Substitutions in a nanobody against a molybdopterin synthase sulfur carrier subunit

The target is the molybdopterin synthase sulfur carrier subunit from an Acidobacteriota bacterium.

Target sequence: MATDIVVEIVLFARIREVCDHKGHISVQVTDGARPVECFEVLCERFPGVRQFRSTLAVAVNEEYSDWEHVLCAGDVLSFIPPVSGG

Starting nanobody, numbered sequentially along the chain: EVQLLESGGGLVQPGGSLRLSCAASGRIGSNWIMGWFRQAPGKGREFVATITWSEGSTYYGDSVKGRFTISRDNSKNTAYLQMNSLRAEDTAVYYCAAFVDEPTDSGQYRLRYYWGQGTQVTVSS

Predicted starting complex, target first:
């Protein structure tokens, strides 16, 4: 049987701005889910986040990762927008 | 480099209260998020509460809403977790955490996660 897990998303920079300035969101996803599934849940709640999809990096816990990383309950996920240069 | 130092754990009866403290070394920046996670024996890490440093916005795990309160004191570089109406299922090691977007030497920013060593909370008759 598939079970749900809860993943914690911490939000910084412009991502926080389009999420009502929230610093933290918990999302419920199916066990075995990846950052892409968490991102879709976030977009359902905050549609403005989708504009960043192609430019965001992913970090899981303490490491930069990718959109295919398999998540565990209690993992801390962040979507990192690019830093603008001059 | 930032270090987080937890205190306030201990043994308490069901229905009792404890207050955890997490003192950070050095100055906490405005973009910090601080909070608490816990891990009970044989279980994965569970989110408890977070607070944004500059705005004071709080977020709580469902299992602790209405019983726990997170706060911060800027003058002491310290976050607090007031735990009321404690239950046996709250027994765990509680870890302070900080999530920080730090500047680098090149003028860019790097996400950093800081974790304390943990403090034991035991709720037992």
């Amino acid at each position: 049987m598939a079970t749900d897990i809860v993943v914690e998303i911490v939000l910084f920079a412009r991502i926080r701005e389009v999420c009502d300035h929230k610093g933290h969101i918990s999302v419920q996803v199916t066990d075995g889910a990846r950052p892409v599934e968490c991102f879709e849940v976030l977009c359902e709640r905050f549609p403005g986040v989708r504009q960043f999809r192609s430019t965001l990096a992913v970090a899981v816990n303490e490491e930069y990762s990718d959109w295919e990383h398999v998540l565990c309950a209690g993992d801390v996920l962040s979507f990192i927008p690019p830093v603008s240069g001059g | 480099e930032v270090q987080l130092l937890e205190s306030g754990g201990g043994l308490v009866q069901p229905g009792g209260s404890l207050r955890l403290s997490c003192a950070a070394s050095g100055r906490i920046g405005s973009n910090w998020i601080m909070g608490w996670f816990r891990q009970a024996p044989g279980k994965g890490r569970e989110f408890v509460a977070t607070i944004t440093w500059s705005e004071g916005s709080t977020y709580y795990g469902d299992s602790v809403k209405g019983r726990f309160t997170i706060s911060r004191d800027n003058s002491k570089n310290t976050a607090y977790l007031q735990m009321n109406s404690l239950r046996a299922e709250d027994t765990a090691v509680y870890y302070c955490a900080a999530f920080v977007d730090e500047p680098t030497d090149s003028g860019q920013y790097r996400l950093r996660y800081y974790w304390g060593q943990g403090t034991q909370v035991t709720v037992s008759s």

All structures and binding effects described here are computed predictions, and none has been measured.

Q: What does F to N at position 99 do? This CDR3 residue of the binder rests against V10 and V76 in the target's strands.

A: The predicted effect is negative, and the starting design remains the running best. The mutant cannot be placed confidently on the target. A small polar amide is probably a poor cover for two hydrophobic valines.

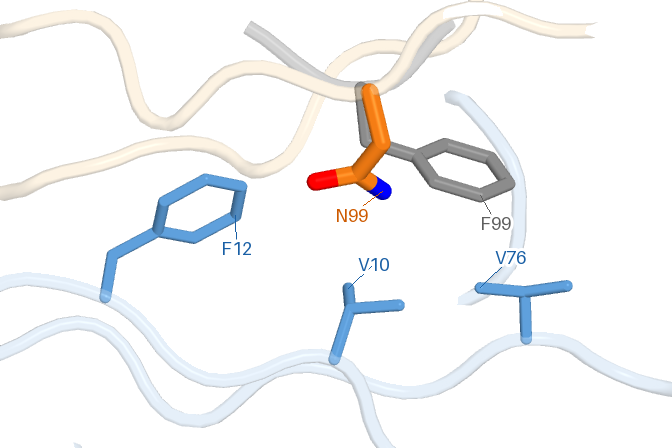
F to N at position 99, overlaid on the earlier pose near target V10, F12 and V76, with the old side chain gray, the new one orange and the target blue. Each close-up shows one of several predicted models, with close polar atoms joined by dashes; the text counts only contacts that most of the models share.

Q: What about F to W at position 99, with Y to L at position 109? F99 covers the same valines, while Y109, also in CDR3, grazes target V83.

A: This pair has a negative predicted effect and is dropped. No reliable pose emerges. Tryptophan may be too bulky, but neither substitution is tested alone.

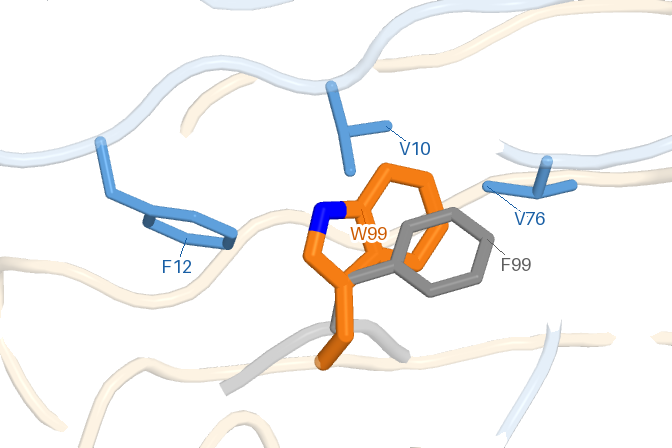
F to W at position 99, overlaid on the earlier pose near target V10, F12 and V76.

Q: How does I to D at position 33 fare? In CDR1, I33 lies against target V10, F12 and G23.

A: The prediction is negative, so I33 stays. The mutant's placement is uncertain, plausibly because burying a carboxylate against nonpolar groups is costly.

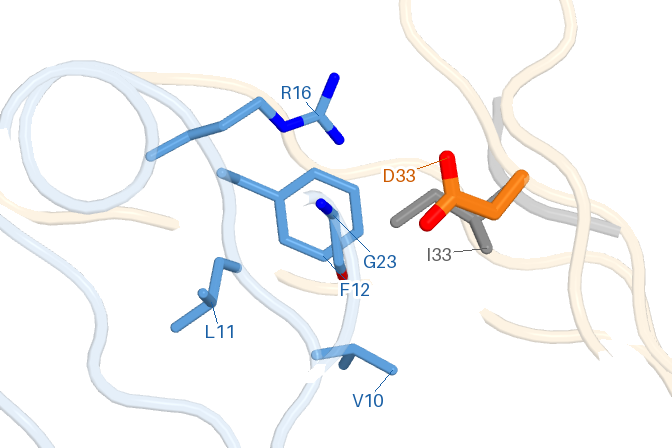
I to D at position 33, overlaid on the earlier pose near target V10, F12 and G23.

Q: What follows from L to V at position 111 and Y to H at position 113, both in CDR3? L111 touches target F12 and I80. Y113 touches N61, E62 and V76 and hydrogen-bonds to the N61 backbone.

A: The predicted effect is positive, and this mutant becomes the running best. Both smaller residues keep their packing partners, while the N61 hydrogen bond gives way to one from the H113 backbone to target E62. Elsewhere, binder E55 forms a salt bridge with target R16, Y59 reaches target I25 and the S26 backbone, and F37 leaves target V76. The smaller pair may let the nanobody settle differently.

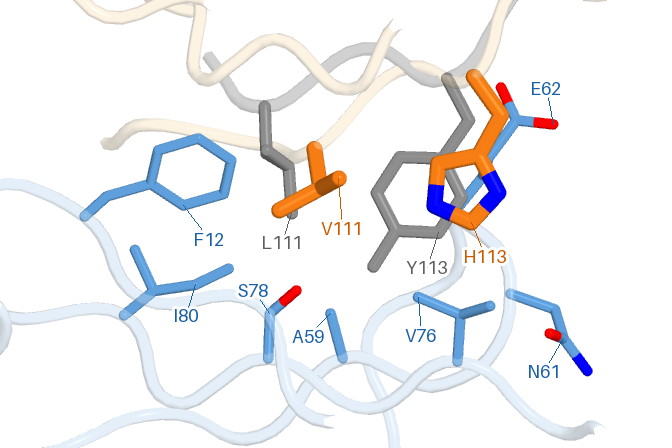
L to V at position 111 and Y to H at position 113, with target F12, N61, E62, V76 and I80.

Q: And Y to F at position 59, with V to P at position 111? Y59, in CDR2, lies along target H24, I25 and S26, hydrogen-bonding to the S26 backbone. V111 touches target F12 and I80.

A: Together they are predicted to have a negative effect, and neither is kept. F59 shifts to target K22, H24 and I25, while P111 trades F12 for A59, E62 and S78. Losing the Y59 hydroxyl's bond, along with one from binder T50 to target H24, may contribute.

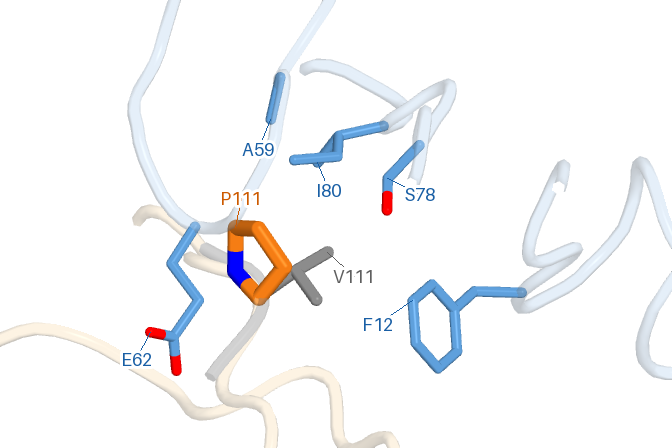
V to P at position 111, with target F12, A59, E62, S78 and I80.

Q: What does H to V at position 113 bring? H113 touches target N61, E62 and V76, and its backbone bonds to E62.

A: A strongly negative effect is predicted, so H113 stays. There is no dependable pose. Valine, nonpolar and branched near the backbone, may suit this partly polar patch poorly.

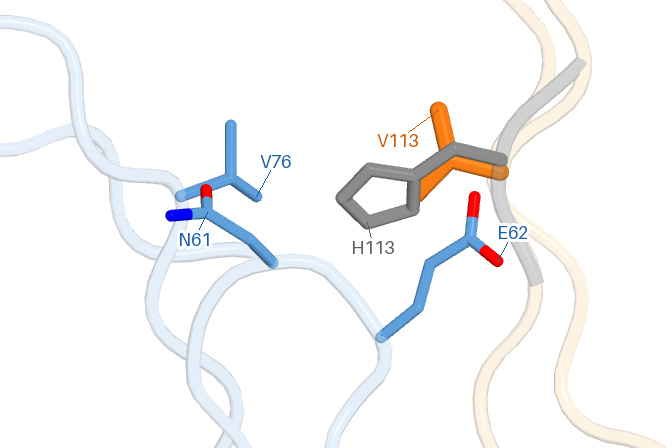
H to V at position 113, with target N61, E62 and V76.

Q: What happens with T to Y at position 50? This CDR2 threonine both rests on target H24 and hydrogen-bonds to it.

A: The predicted effect is strongly negative, and T50 is retained. The mutant finds no convincing position, probably because a large ring cannot reproduce threonine's short-range bond.

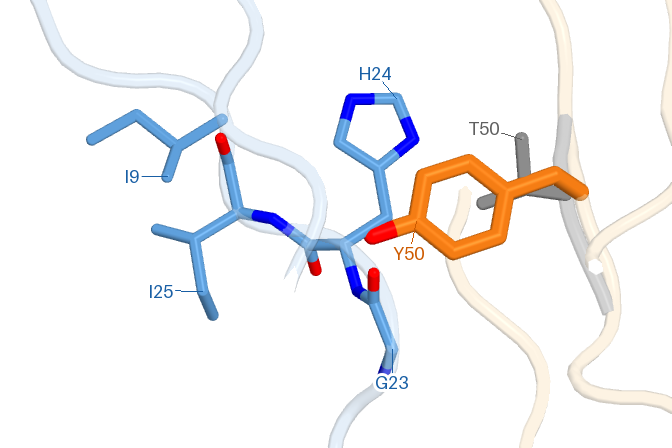
T to Y at position 50, overlaid on the earlier pose near target G23, H24 and I25.

Q: How about T to P at position 50, with Y to V at position 59? Both original residues touch target H24, and Y59 extends to I25 and S26.

A: The pair is discarded, with a large negative predicted effect. Its pose is unreliable. Both hydroxyls facing this target strand disappear, though each one's share of the loss is unknown.

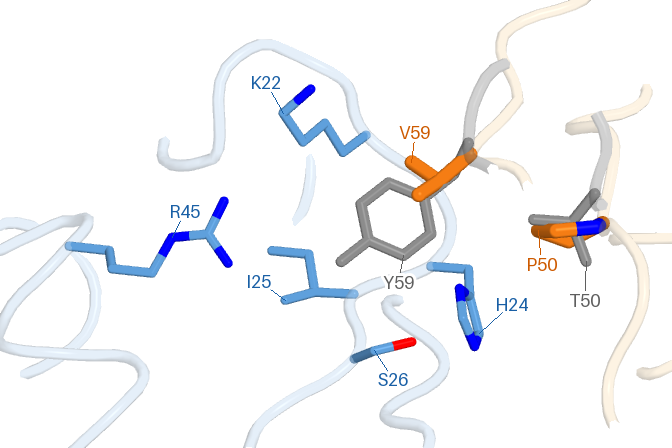
T to P at position 50 and Y to V at position 59, with target H24, I25 and S26.

Q: What comes of V to A at position 100, a CDR3 residue that only brushes target F12?

A: The predicted effect is positive, making this the running best. A100 still only brushes F12, and binder E55 loses its salt bridge to target R16. The contacts do not explain the gain.

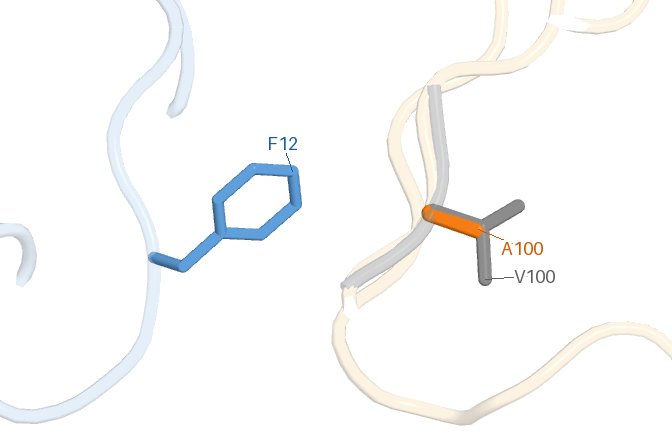
V to A at position 100, with target F12.

Q: What about F to Y at position 99, where the ring covers target V10 and V76?

A: The effect is predicted to be negative, so F99 stays. Y99 keeps both contacts, and binder R112 gains a salt bridge to target E62. The added hydroxyl may nonetheless be unwelcome in a nonpolar spot.

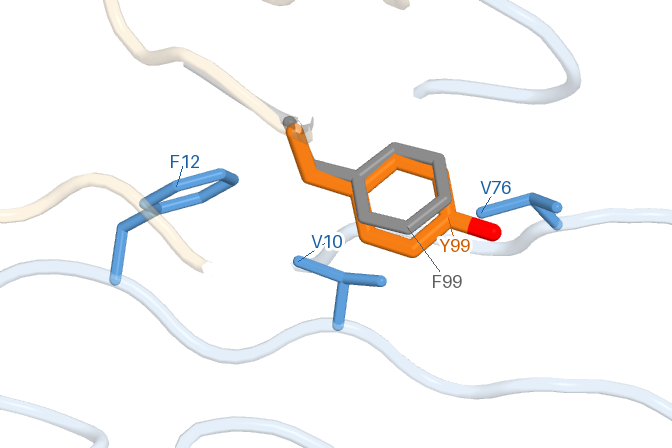
F to Y at position 99, with target V10, F12 and V76.

Q: How does I to T at position 33 compare? I33 now touches target V10, F12, R16 and G23.

A: The predicted effect is neutral, and the running best stands. T33 keeps G23 and hydrogen-bonds to R16, but gives up V10 and F12 amid other small rearrangements. The new bond may offset the lost packing.

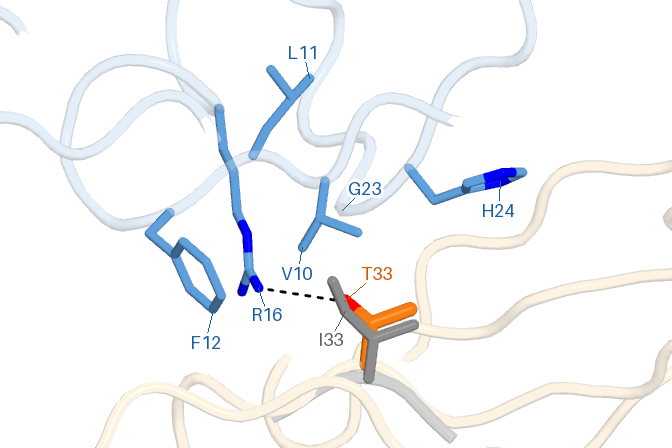
I to T at position 33, with target V10, F12, R16 and G23.

Q: What does F to L at position 99 do at target V10 and V76, which the phenylalanine covers?

A: Leucine gives a negative predicted effect and is not adopted. It only skims V10 and F12, and binder I33 and V111 both lose target F12. Hydrophobicity alone seems insufficient without the ring's shape.

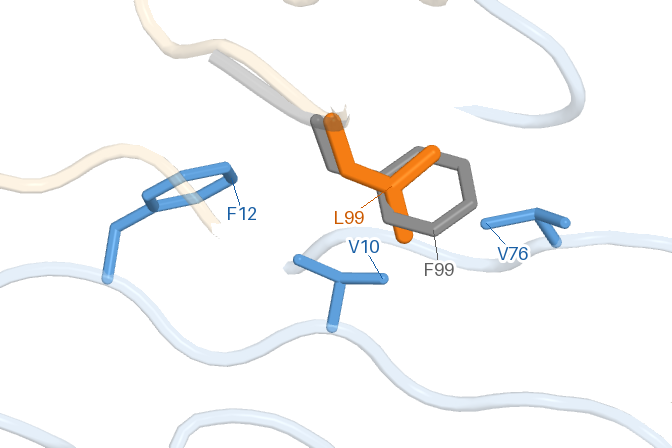
F to L at position 99, with target V10, F12 and V76.

Q: And I to F at position 33, where isoleucine sits among target V10, F12, R16 and G23?

A: Here the predicted effect is sharply negative, and I33 remains. No trustworthy pose results, suggesting too little room for a ring.

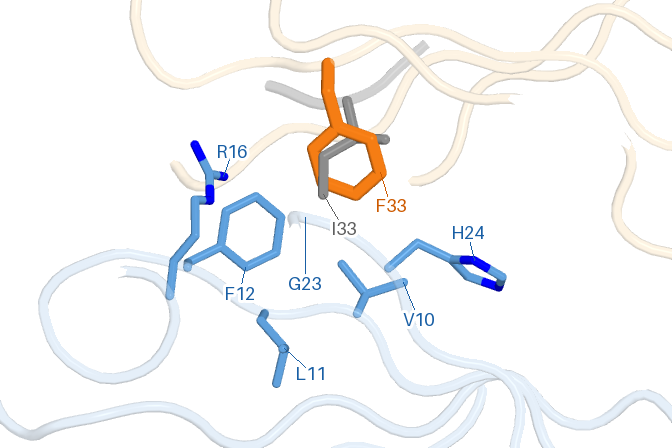
I to F at position 33, with target V10, F12, R16 and G23.

Q: What follows from T to I at position 50, the threonine bonded to target H24?

A: The prediction is strongly negative, so T50 stays. The mutant cannot be positioned with confidence. Isoleucine keeps the branching but is larger and lacks the hydroxyl, which suggests that small size, the hydrogen bond or both matter.

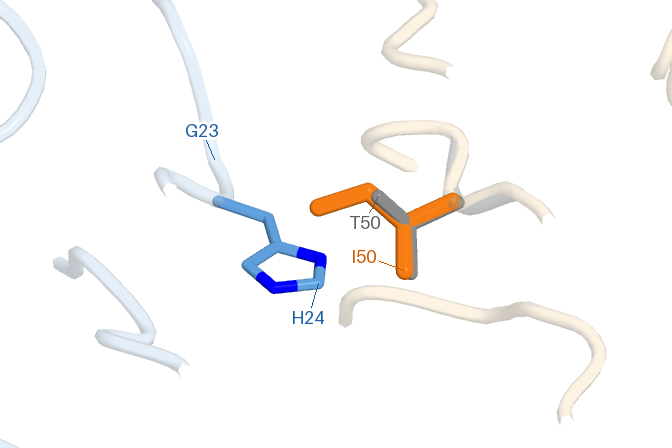
T to I at position 50, overlaid on the earlier pose near target G23 and H24.

Q: What about E to G at position 55, with R to H at position 112? E55, in CDR2, grazes target R16 and H21, and R112, in CDR3, grazes target E62.

A: The predicted effect is about nil, and neither is carried forward. G55 has no lasting contact, H112 still grazes E62, and binder Y109 picks up target I80. Both substituted positions seem peripheral.

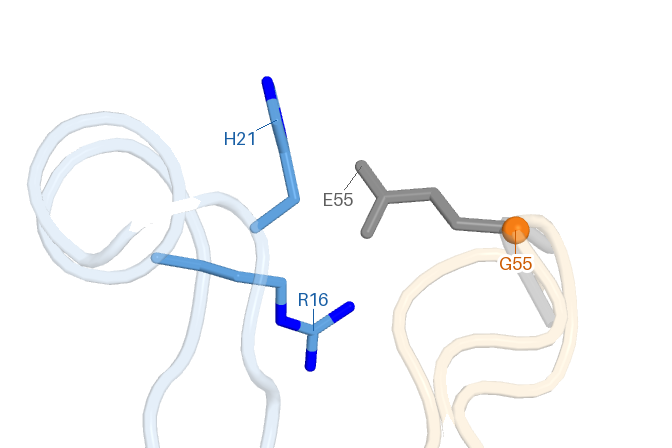
E to G at position 55, with target R16 and H21.

Q: How does Y to I at position 109 fare? Y109 rests on target V83, and its backbone hydrogen-bonds to target Y64.

A: With a positive predicted effect, this mutant becomes the running best. I109 keeps both interactions and adds target I80, so a branched aliphatic side chain probably fits this hydrophobic patch better. Binder V111 also moves from target F12 to E62, and F37 meets target E8.

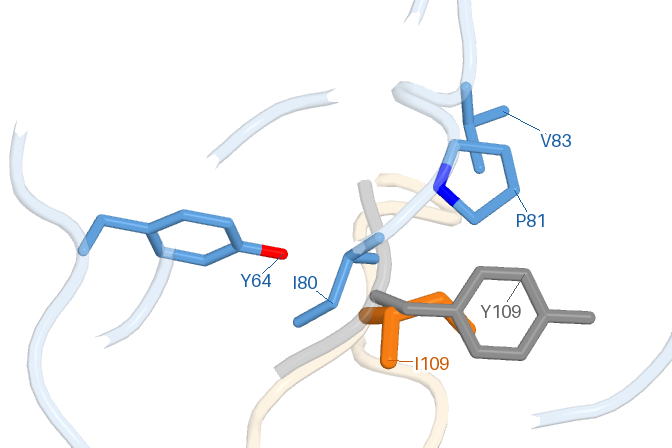
Y to I at position 109, with target Y64, I80 and V83.

Q: What happens with Y to T at position 59 and A to W at position 100? Y59 spans target H24 to S26, while A100 brushes target F12.

A: The predicted effect is negative, and both are set aside. T59 hardly reaches H24, W100 still only brushes F12, and binder T50 loses its bond to H24. The returning salt bridge from binder E55 to target R16 apparently cannot offset the weaker hold on that strand.

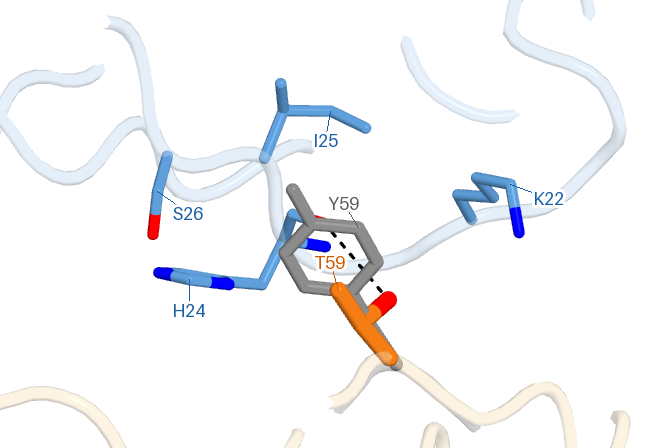
Y to T at position 59, with target H24, I25 and S26.

Q: What does F to R at position 99 bring, in place of the ring on target V10 and V76?

A: A large negative effect is predicted, and F99 stays. The pose becomes uncertain, probably because a charged group has no partner on these valines.

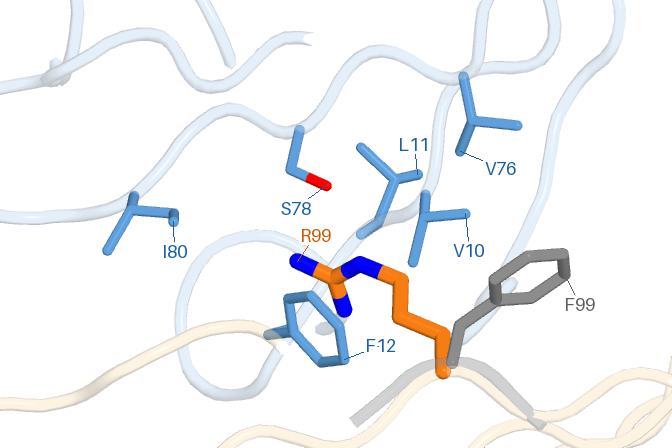
F to R at position 99, overlaid on the earlier pose near target V10, F12 and V76.

Q: And N to D at position 31, with H to N at position 113? The backbone of N31, in CDR1, bonds to target R16. H113 touches target N61, E62 and V76, with a backbone bond to E62.

A: The predicted effect is positive, and both are kept. D31 retains its backbone bond, adding a salt bridge to R16 and a hydrogen bond to the target's A13 backbone. N113 keeps E62 and V76 but releases N61. Binder Q108 gains target Y64, while F47 leaves target E8 and Y59 leaves S26. The charge pairing is a plausible cause, though it is not isolated.

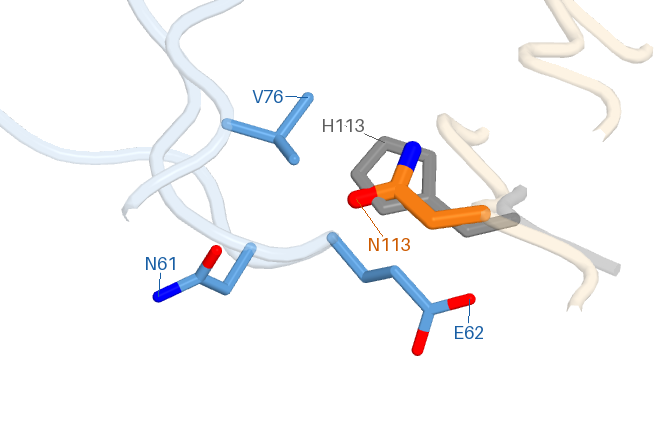
H to N at position 113, with target N61, E62 and V76.

The overall best carries D31, A100, I109, V111 and N113. It is predicted to bind far better than the start, with a confidently modelled interface.

Its sequence: EVQLLESGGGLVQPGGSLRLSCAASGRIGSDWIMGWFRQAPGKGREFVATITWSEGSTYYGDSVKGRFTISRDNSKNTAYLQMNSLRAEDTAVYYCAAFADEPTDSGQIRVRNYWGQGTQVTVSS

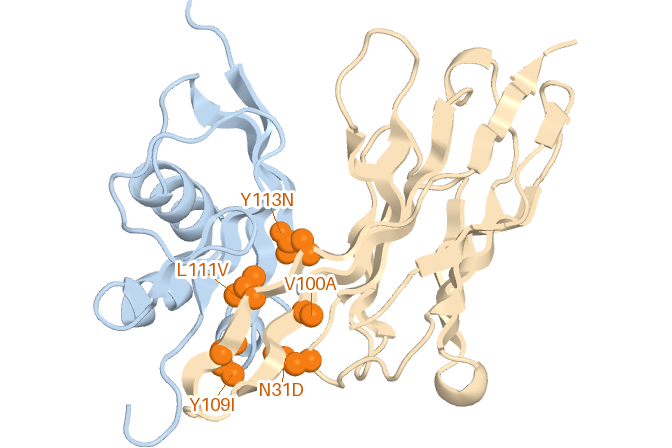
The whole final complex, with the target pale blue, the binder pale orange and side chains that differ from the start as orange spheres.

For this target, the predictions favor phenylalanine at binder position 99 over target V10 and V76, and threonine at 50 bonded to target H24. Every alternative tried at either position fares worse. Position 33, near target F12 and R16, takes a compact branched residue, I or T. Tyrosine at 59 along target H24 and I25 is favored too, although its replacements all come paired with other substitutions.

In CDR3, the predictions favor isoleucine at 109 against target I80 and V83, and alanine at 100. With less certainty, since they arrive in pairs, they favor valine at 111, polar H or N at 113 beside target E62, and aspartate at 31 facing target R16. They argue against charged or polar groups on the target's two strand valines, aspartate or a ring at 33, bulk at 50 and valine at 113.